Engineer: The target is a C-type lectin domain-containing protein from oysters (Ostreidae): MKLLFVLFLKAFVASATQCPGGWAPHASSCYAFETSAREHWAMASYFCSLHEAYLVEINSATENDFLIKHLTAMGVNADFWIGLTDDSMEGTWEWLPAGANPGYTAWAPGQPDNGHNEDCALLSHSRNYLWNDDQCDNSHYFICEKEANHGNSIIIG

The starting minibinder is: RPTFLEAFVARATEAIAALRADPTPETLEAARRRIKFASDVDDARDEVNAAVGERPDDDPLVRAFKRNHRKLRAVVARGKRLLAQ

Structure prediction before any mutation:
Amino acid sequence: MKLLFVLFLKAFVASATQCPGGWAPHASSCYAFETSAREHWAMASYFCSLHEAYLVEINSATENDFLIKHLTAMGVNADFWIGLTDDSMEGTWEWLPAGANPGYTAWAPGQPDNGHNEDCALLSHSRNYLWNDDQCDNSHYFICEKEANHGNSIIIG
Amino acid sequence: RPTFLEAFVARATEAIAALRADPTPETLEAARRRIKFASDVDDARDEVNAAVGERPDDDPLVRAFKRNHRKLRAVVARGKRLLAQ
């Protein structure tokens, strides 16, 4: 009885998210807000992949609110790439690498304007970090996300 | 969830297949864009090789990364050949 009670308590605590140093935890994910250099979208995606991560995929208002709070606290007057891109072959926006169409969106009013064949999405500082589109070849800061990987090896308990 | 490189290879492969099946201005432009993205990633490889090259060769991530880079280079070469016709 006492051992089972201890295992349940430790298992509950062990489900907490753990992130590498410098990454911010939220829910089951870890986020890095990269401000060392501005990069075009494909290069930003590649840099995230070198950290076993991807450009942030925003799937809920709660996740979006977390990102905005963090960016506001950073006080950086700049835009940040996210993992959403417009594929003109289909004419629709997709998260990469997942390949899923967005269910949740937070576009600024009147956006996306669909003015170009190579548009990528960003959190726009001038629009209170609502989403905006820009040419993917323009350079911006970016946010990497990766899932907290607990694996099946050890649960702290 | 596919890796970043796997997604780029898949998207470029789809665009090449679509262009071959139905050559239109739309399929041509989609192929140009997806091959450009893949080519930009391949060109940036030298800029970040130092960061990747510090991992051991037997690291599964390094092995998967090298395999997917070879696929990326192959699809870029195929795409550039097709676009040059």
């Amino acid at each position: 009885m006492k051992l089972l009670f201890v295992l349940f308590l430790k298992a509950f605590v062990a489900s907490a998210t753990q992130c590498p140093g410098g990454w911010a935890p939220h829910a089951s994910s870890c986020y890095a807000f990269e401000t060392s250099a501005r990069e075009h979208w494909a290069m930003a995606s590649y840099f995230c992949s070198l950290h076993e991560a991807y450009l942030v995929e925003i799937n809920s208002a709660t996740e979006n609110d977390f990102l905005i709070k963090h960016l506001t606290a950073m006080g950086v007057n700049a835009d940040f790439w996210i993992g959403l891109t417009d594929d003109s072959m289909e004419g629709t926006w997709e998260w990469l690498p997942a390949g899923a169409n967005p269910g949740y969106t937070a576009w600024a009013p009147g956006q996306p304007d669909n003015g170009h064949n190579e548009d990528c999405a960003l959190l726009s500082h001038s629009r209170n970090y609502l989403w905006n589109d820009d040419q993917c070849d323009n350079s911006h800061y970016f946010i990497c996300e990766k899932e907290a990987n607990h694996g099946n090896s050890i649960i702290i308990g | 969830r596919p890796t970043f490189l796997e997604a780029f290879v898949a998207r470029a492969t789809e665009a090449i297949a679509a262009l071959r099946a139905d050559p239109t201005p739309e399929t041509l432009e989609a192929a140009r864009r997806r091959i450009k993205f893949a080519s930009d990633v391949d060109d940036a490889r030298d800029e970040v090789n130092a960061a990747v090259g510090e991992r051991p060769d037997d690291d599964p991530l390094v092995r998967a990364f090298k395999r997917n880079h070879r696929k990326l280079r192959a699809v870029v070469a195929r795409g550039k050949r097709l676009l040059a016709q």

Where do they meet?

Analyst: All structures and binding outcomes here are computed predictions, not measurements. The three-helix binder covers a largely nonpolar target helix bearing W41, M43, Y46 and L50, and neighbouring target loops that offer acidic D86, D87, E94 and D137 alongside L96 and P97. Each step is compared with the template, the best design so far.

Engineer: Do A to S at position 44 and L to N at position 61 give better affinity than the start?

Analyst: No, predicted affinity is about equal. In binder helix 2, serine keeps alanine's contact with target M43 and adds Y46. In helix 3, asparagine hydrogen-bonds to target E52, which leucine rests against. Target Y46 gains binder R45 but loses L5, V41 and a hydrogen bond from H69, so the changes may cancel. Neither is kept.

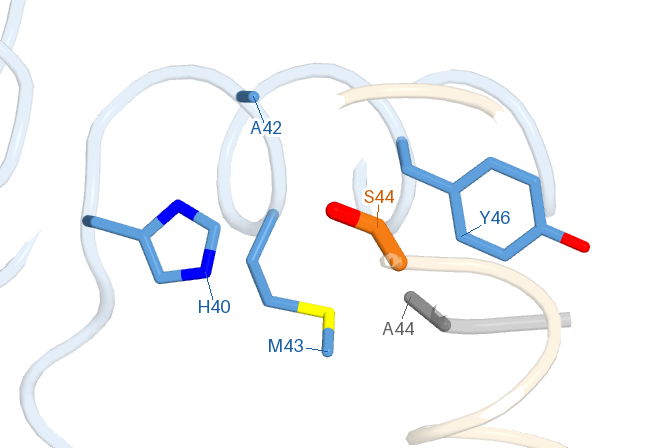
A to S at position 44, with the old side chain gray, the new one orange, and target H40, A42, M43 and Y46 blue. These views use one predicted model apiece and draw its polar contacts as dashes; the discussion ignores those that don't recur across predictions.

Engineer: With R to A at position 11 and A to R at position 30, is it a poorer binder?

Analyst: Yes, it is predicted to be poorer. In the template, R11 on helix 1 forms salt bridges with target D87 and E94, while A30 on helix 2 touches target M89. The variant cannot be placed reliably, and this step cannot divide the blame between the replacements.

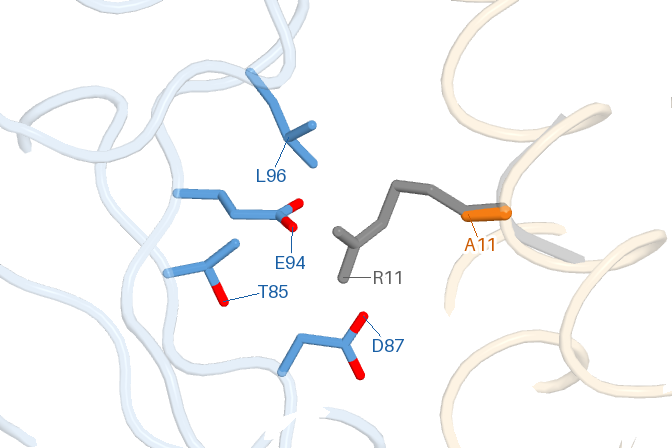
R to A at position 11, laid onto the template's pose, near target D87, E94 and L96.

Engineer: Does E to I at position 47 leave binding unchanged?

Analyst: No, predicted binding goes down. Binder E47, on helix 2, lies against target M43. Isoleucine might seem a natural partner for methionine, but the variant has no dependable pose, so contacts cannot explain the loss.

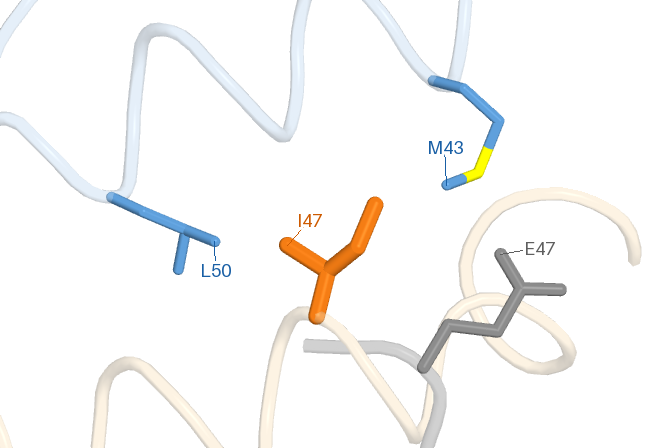
E to I at position 47, with target M43 and L50.

Engineer: Does R to N at position 11 reduce affinity?

Analyst: Yes, it reduces the computed affinity, and this time the replacement stands alone. Its placement is uncertain, but asparagine is neutral and short, so it probably cannot replace arginine's pairing with target D87 and E94 or its packing against L96. The start remains the template.

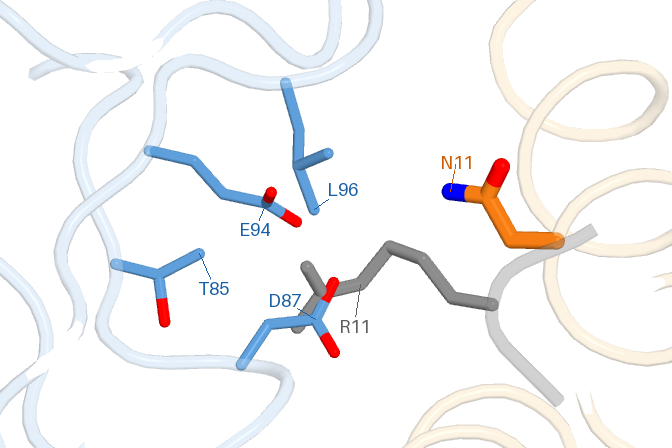
R to N at position 11, with target T85, D87, E94 and L96.

Engineer: Take A to V at position 30 with V to Y at position 48. Is that a stronger binder or a weaker one?

Analyst: A stronger one, as modelled, and it becomes the template. Binder position 30 shifts from target M89 to S88. Further along helix 2, tyrosine keeps valine's contacts with target Y46 and L50 and also reaches M43. Binder R11 gains a hydrogen bond to target S88, though some other contacts with target Y46 go. The larger ring may cover the nonpolar patch better, but neither replacement can be credited alone.

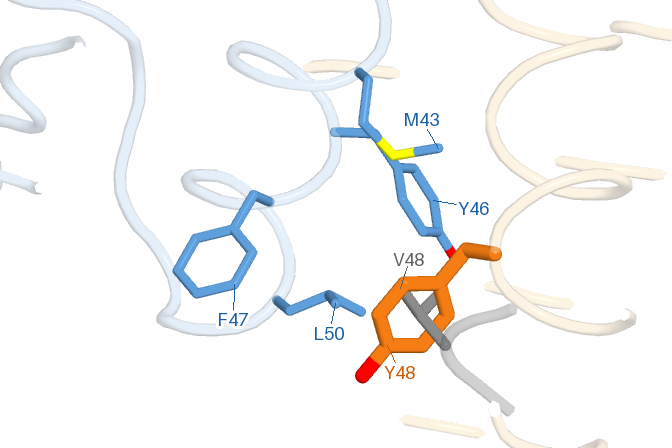
V to Y at position 48, with target M43, Y46, F47 and L50.

Engineer: What does R to S at position 11 do to binding?

Analyst: It greatly weakens predicted binding. The template's arginine bridges target D87 and E94, hydrogen-bonds to S88 and leans on L96; with serine, no trustworthy pose emerges. Every short, neutral residue tried here fares badly, suggesting that this acidic site needs reach and positive charge.

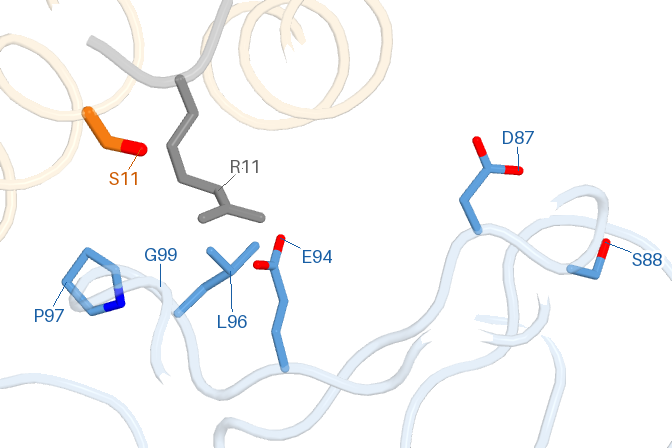
R to S at position 11, with target D87, S88, E94 and L96.

Engineer: Does F to D at position 65 give better affinity than the template has?

Analyst: Yes, predicted affinity is better, and the replacement is kept. On binder helix 3, phenylalanine rests against target S49 and L50, whereas aspartate hydrogen-bonds to target Y46. A tyrosine hydroxyl is a good donor to a carboxylate, which may be why a charged residue suits this otherwise greasy patch.

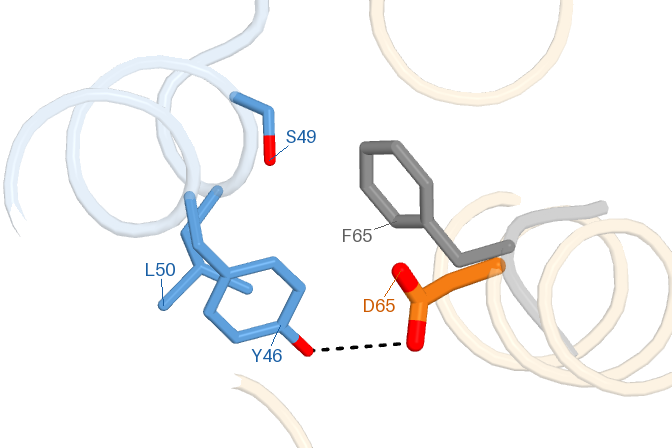
F to D at position 65, with target Y46, S49 and L50.

Engineer: Does R to V at position 45 make a poorer binder?

Analyst: No, a far better one by prediction, and it is the new template. Both residues touch target Y46 from helix 2. Around them, binder L5 and Y48 pick up target Y46 and M43 respectively, while binder F37 trades target W41 and C120 for D86. A compact nonpolar side chain may seat against the ring better than a flexible charged one, though the contacts hardly explain so large a gain.

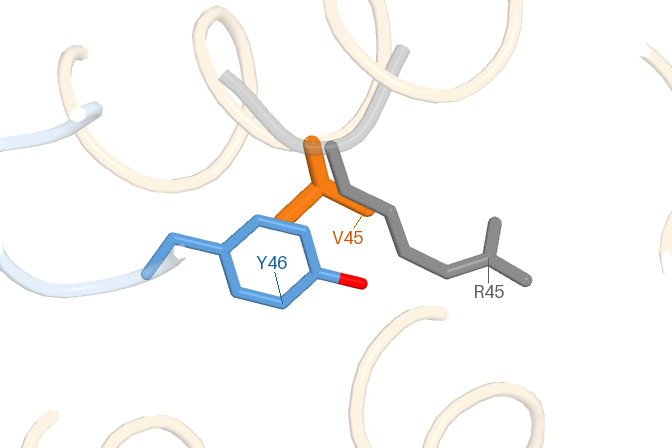
R to V at position 45, with target Y46.

Engineer: Does R to M at position 1 leave binding unchanged?

Analyst: Yes, it is essentially unchanged in the prediction. At the binder's N-terminal loop, arginine touches target Y54, and methionine adds P97 and A98. The extra contact brings no clear benefit, so arginine stays.

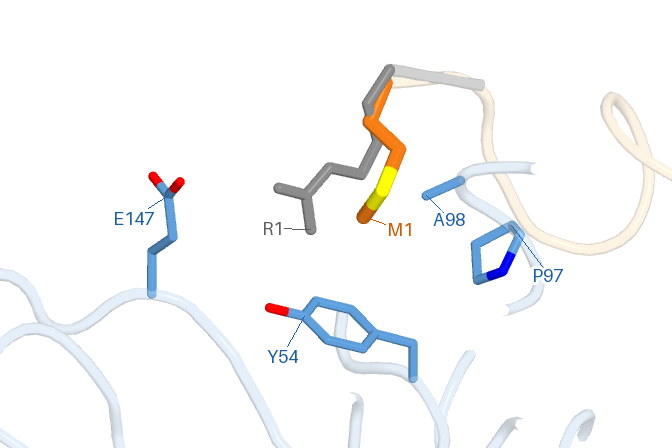
R to M at position 1, with target Y54, P97 and A98.

Engineer: Does V to M at position 30 reduce affinity?

Analyst: No, expected affinity stays about where it is. Either side chain meets target S88. Binder E29 gains a hydrogen bond to the backbone of target E90 but also nears its negative charge, possibly an even trade. Valine stays.

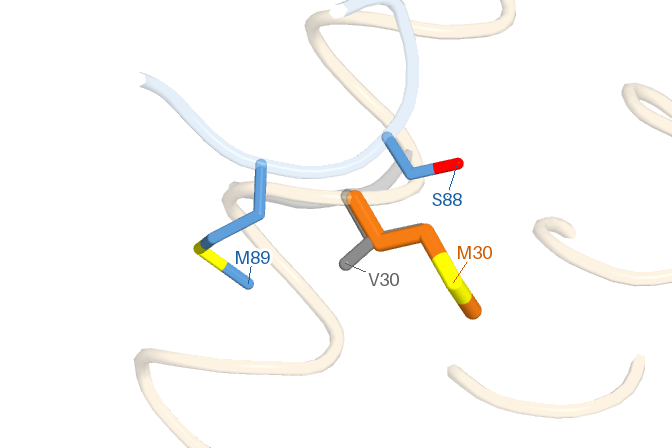
V to M at position 30, with target S88 and M89.

Engineer: Which describes R to E at position 1, a stronger binder or a weaker one?

Analyst: Neither; it is predicted to bind equivalently and is not kept. Glutamate leaves target Y54 for I156, near the target's C-terminus. Tolerance of a reversed charge suggests that this end of the binder contributes little.

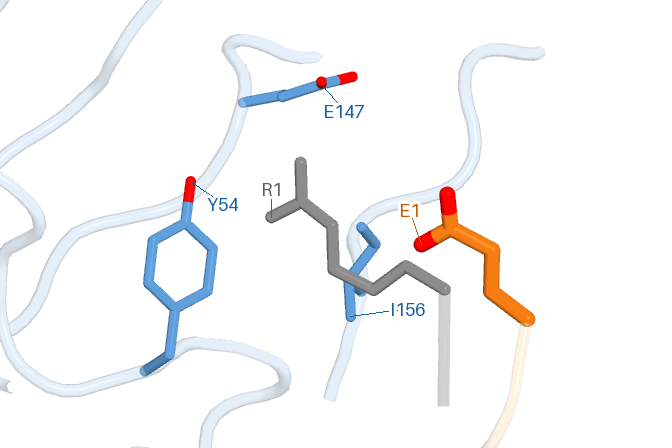
R to E at position 1, with target Y54, E147 and I156.

Engineer: What does F to L at position 4 do?

Analyst: It strengthens modelled binding and joins the template. On helix 1, phenylalanine touches target W41, S45, Y46 and S49; leucine keeps only S45 and Y46, while binder P2 gains target P97. The smaller side chain perhaps lets the start of the helix settle more comfortably, making fit more valuable than breadth of contact.

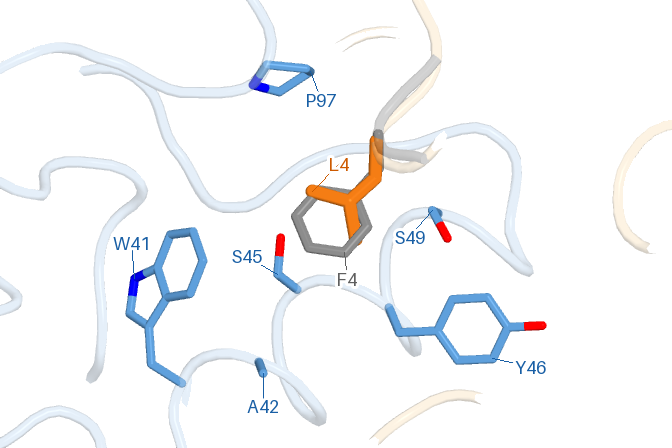
F to L at position 4, with target W41, S45, Y46, S49 and P97.

Engineer: Does L to R at position 5 give better affinity?

Analyst: No, computed affinity is poorer. Leucine on helix 1 sits against target Y46, which arginine only grazes. Binder L4 and Y48 gain target S49 and F47 respectively, but that apparently does not offset losing nonpolar cover on the ring. Leucine stays.

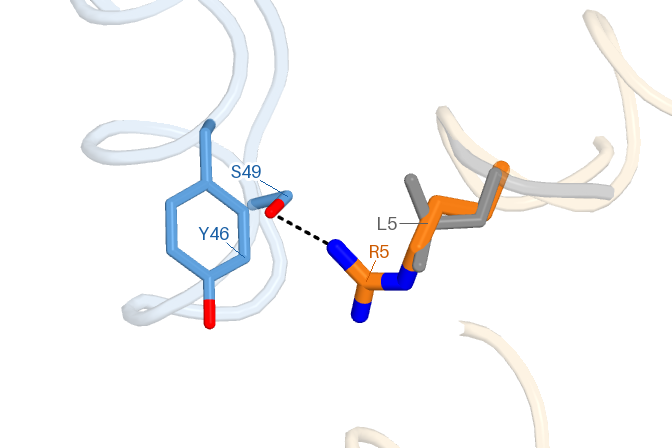
L to R at position 5, with target Y46 and S49.

Engineer: Is the variant with R to I at position 1 a poorer binder?

Analyst: No, it is predicted to be equivalent. In this template, arginine touches target Y54 and P97 and forms a salt bridge with E57, while isoleucine merely brushes P97. Even that salt bridge seems dispensable, perhaps because a chain end is mobile and exposed to water. The template stands.

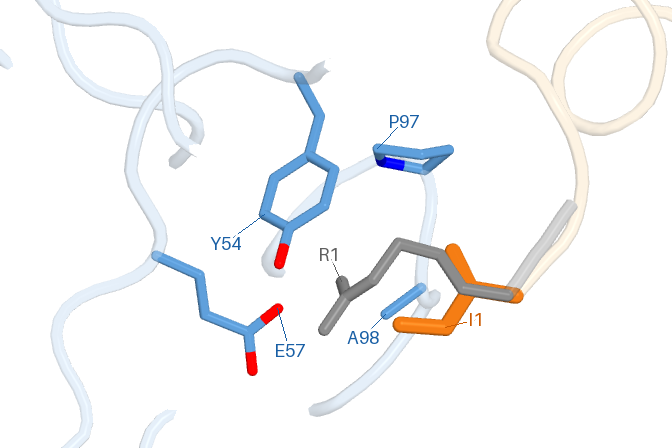
R to I at position 1, with target Y54, E57 and P97.

Engineer: Do F to L at position 37 and D to R at position 40 leave binding unchanged?

Analyst: Yes, modelled binding is about the same. On helix 2, phenylalanine touches target T85, D87, E118 and C136, whereas leucine touches W41 and D87. At position 40, arginine turns a like-charge encounter with target D137 into a salt bridge. That looks favourable, but surface ion pairs often barely repay the cost of shedding water. Neither replacement is kept.

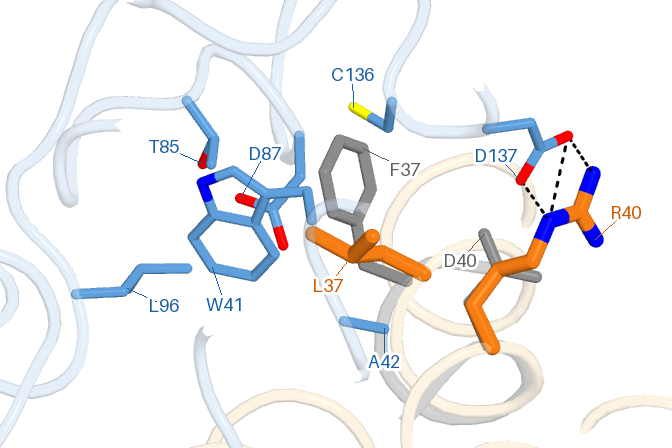
F to L at position 37 and D to R at position 40, with target W41, D87, C136 and D137.

Engineer: Does F to N at position 37 reduce affinity?

Analyst: No, it leaves predicted affinity much as it is. Asparagine gives up the ring's broad packing and hydrogen-bonds to target D87, while binder R34 loses its backbone hydrogen bond to that residue. The ring appears optional, though it stays in the template.

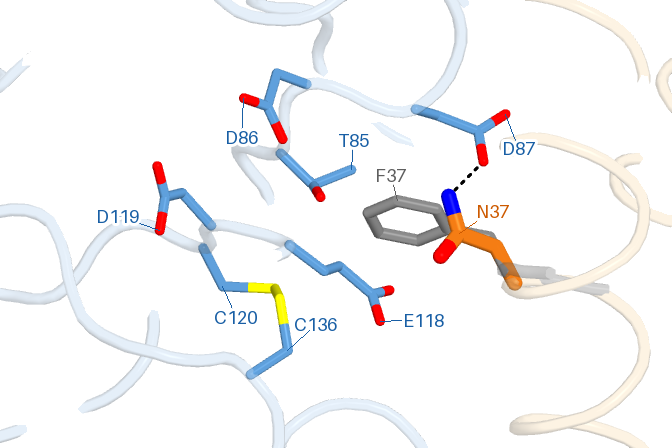
F to N at position 37, with target T85, D87, E118 and C136.

Engineer: Does V to I at position 45 make a stronger binder or a weaker one?

Analyst: Neither; the two are expected to bind alike, so valine stays. Isoleucine also lies against target Y46, and binder L4 adds target S49. This fits the idea that a branched nonpolar residue suits the position, with room for an extra carbon.

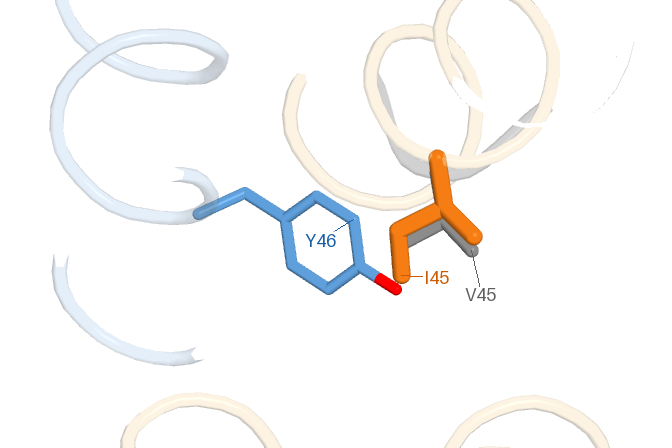
V to I at position 45, with target Y46.

Engineer: What does F to L at position 37 do by itself?

Analyst: Nothing notable; predicted binding holds steady and the template stands. Leucine keeps target T85 and D87, exchanging E118 and C136 for W41. Since it is neutral both alone and beside arginine at binder position 40, that arginine's salt bridge probably adds little.

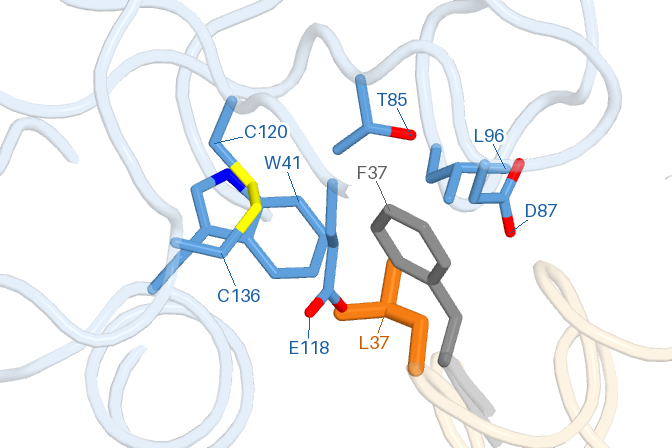
F to L at position 37, with target W41, T85, D87, E118 and C136.

Engineer: Which design is best overall?

Analyst: The one carrying F to L at position 4, A to V at position 30, R to V at position 45, V to Y at position 48 and F to D at position 65. It is predicted to bind far better than the start, with a confidently modelled interface: RPTLLEAFVARATEAIAALRADPTPETLEVARRRIKFASDVDDAVDEYNAAVGERPDDDPLVRADKRNHRKLRAVVARGKRLLAQ

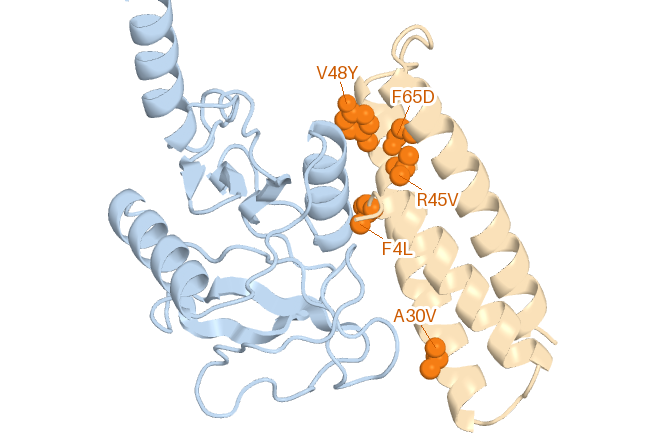
The whole final complex, with the target pale blue, the binder pale orange and side chains that differ from the start as orange spheres.

Engineer: What does this target want from a binder?

Analyst: At the acidic loops, the predictions favor arginine at binder position 11, long and positive enough to pair with target D87 and E94. Around target Y46, they favor moderate-sized nonpolar side chains, with leucine at binder positions 4 and 5 and valine or isoleucine at 45, plus aspartate at 65 to accept a hydrogen bond. Binder Y48, spanning target M43, Y46 and L50, is favored jointly with binder V30 against target S88.

They disfavor short neutral residues at binder position 11, arginine at 5 or 45, phenylalanine at 4 or 65, and isoleucine in place of glutamate at 47. Positions 1 and 37 tolerate varied chemistry, and an added salt bridge from position 40 brings no clear predicted gain.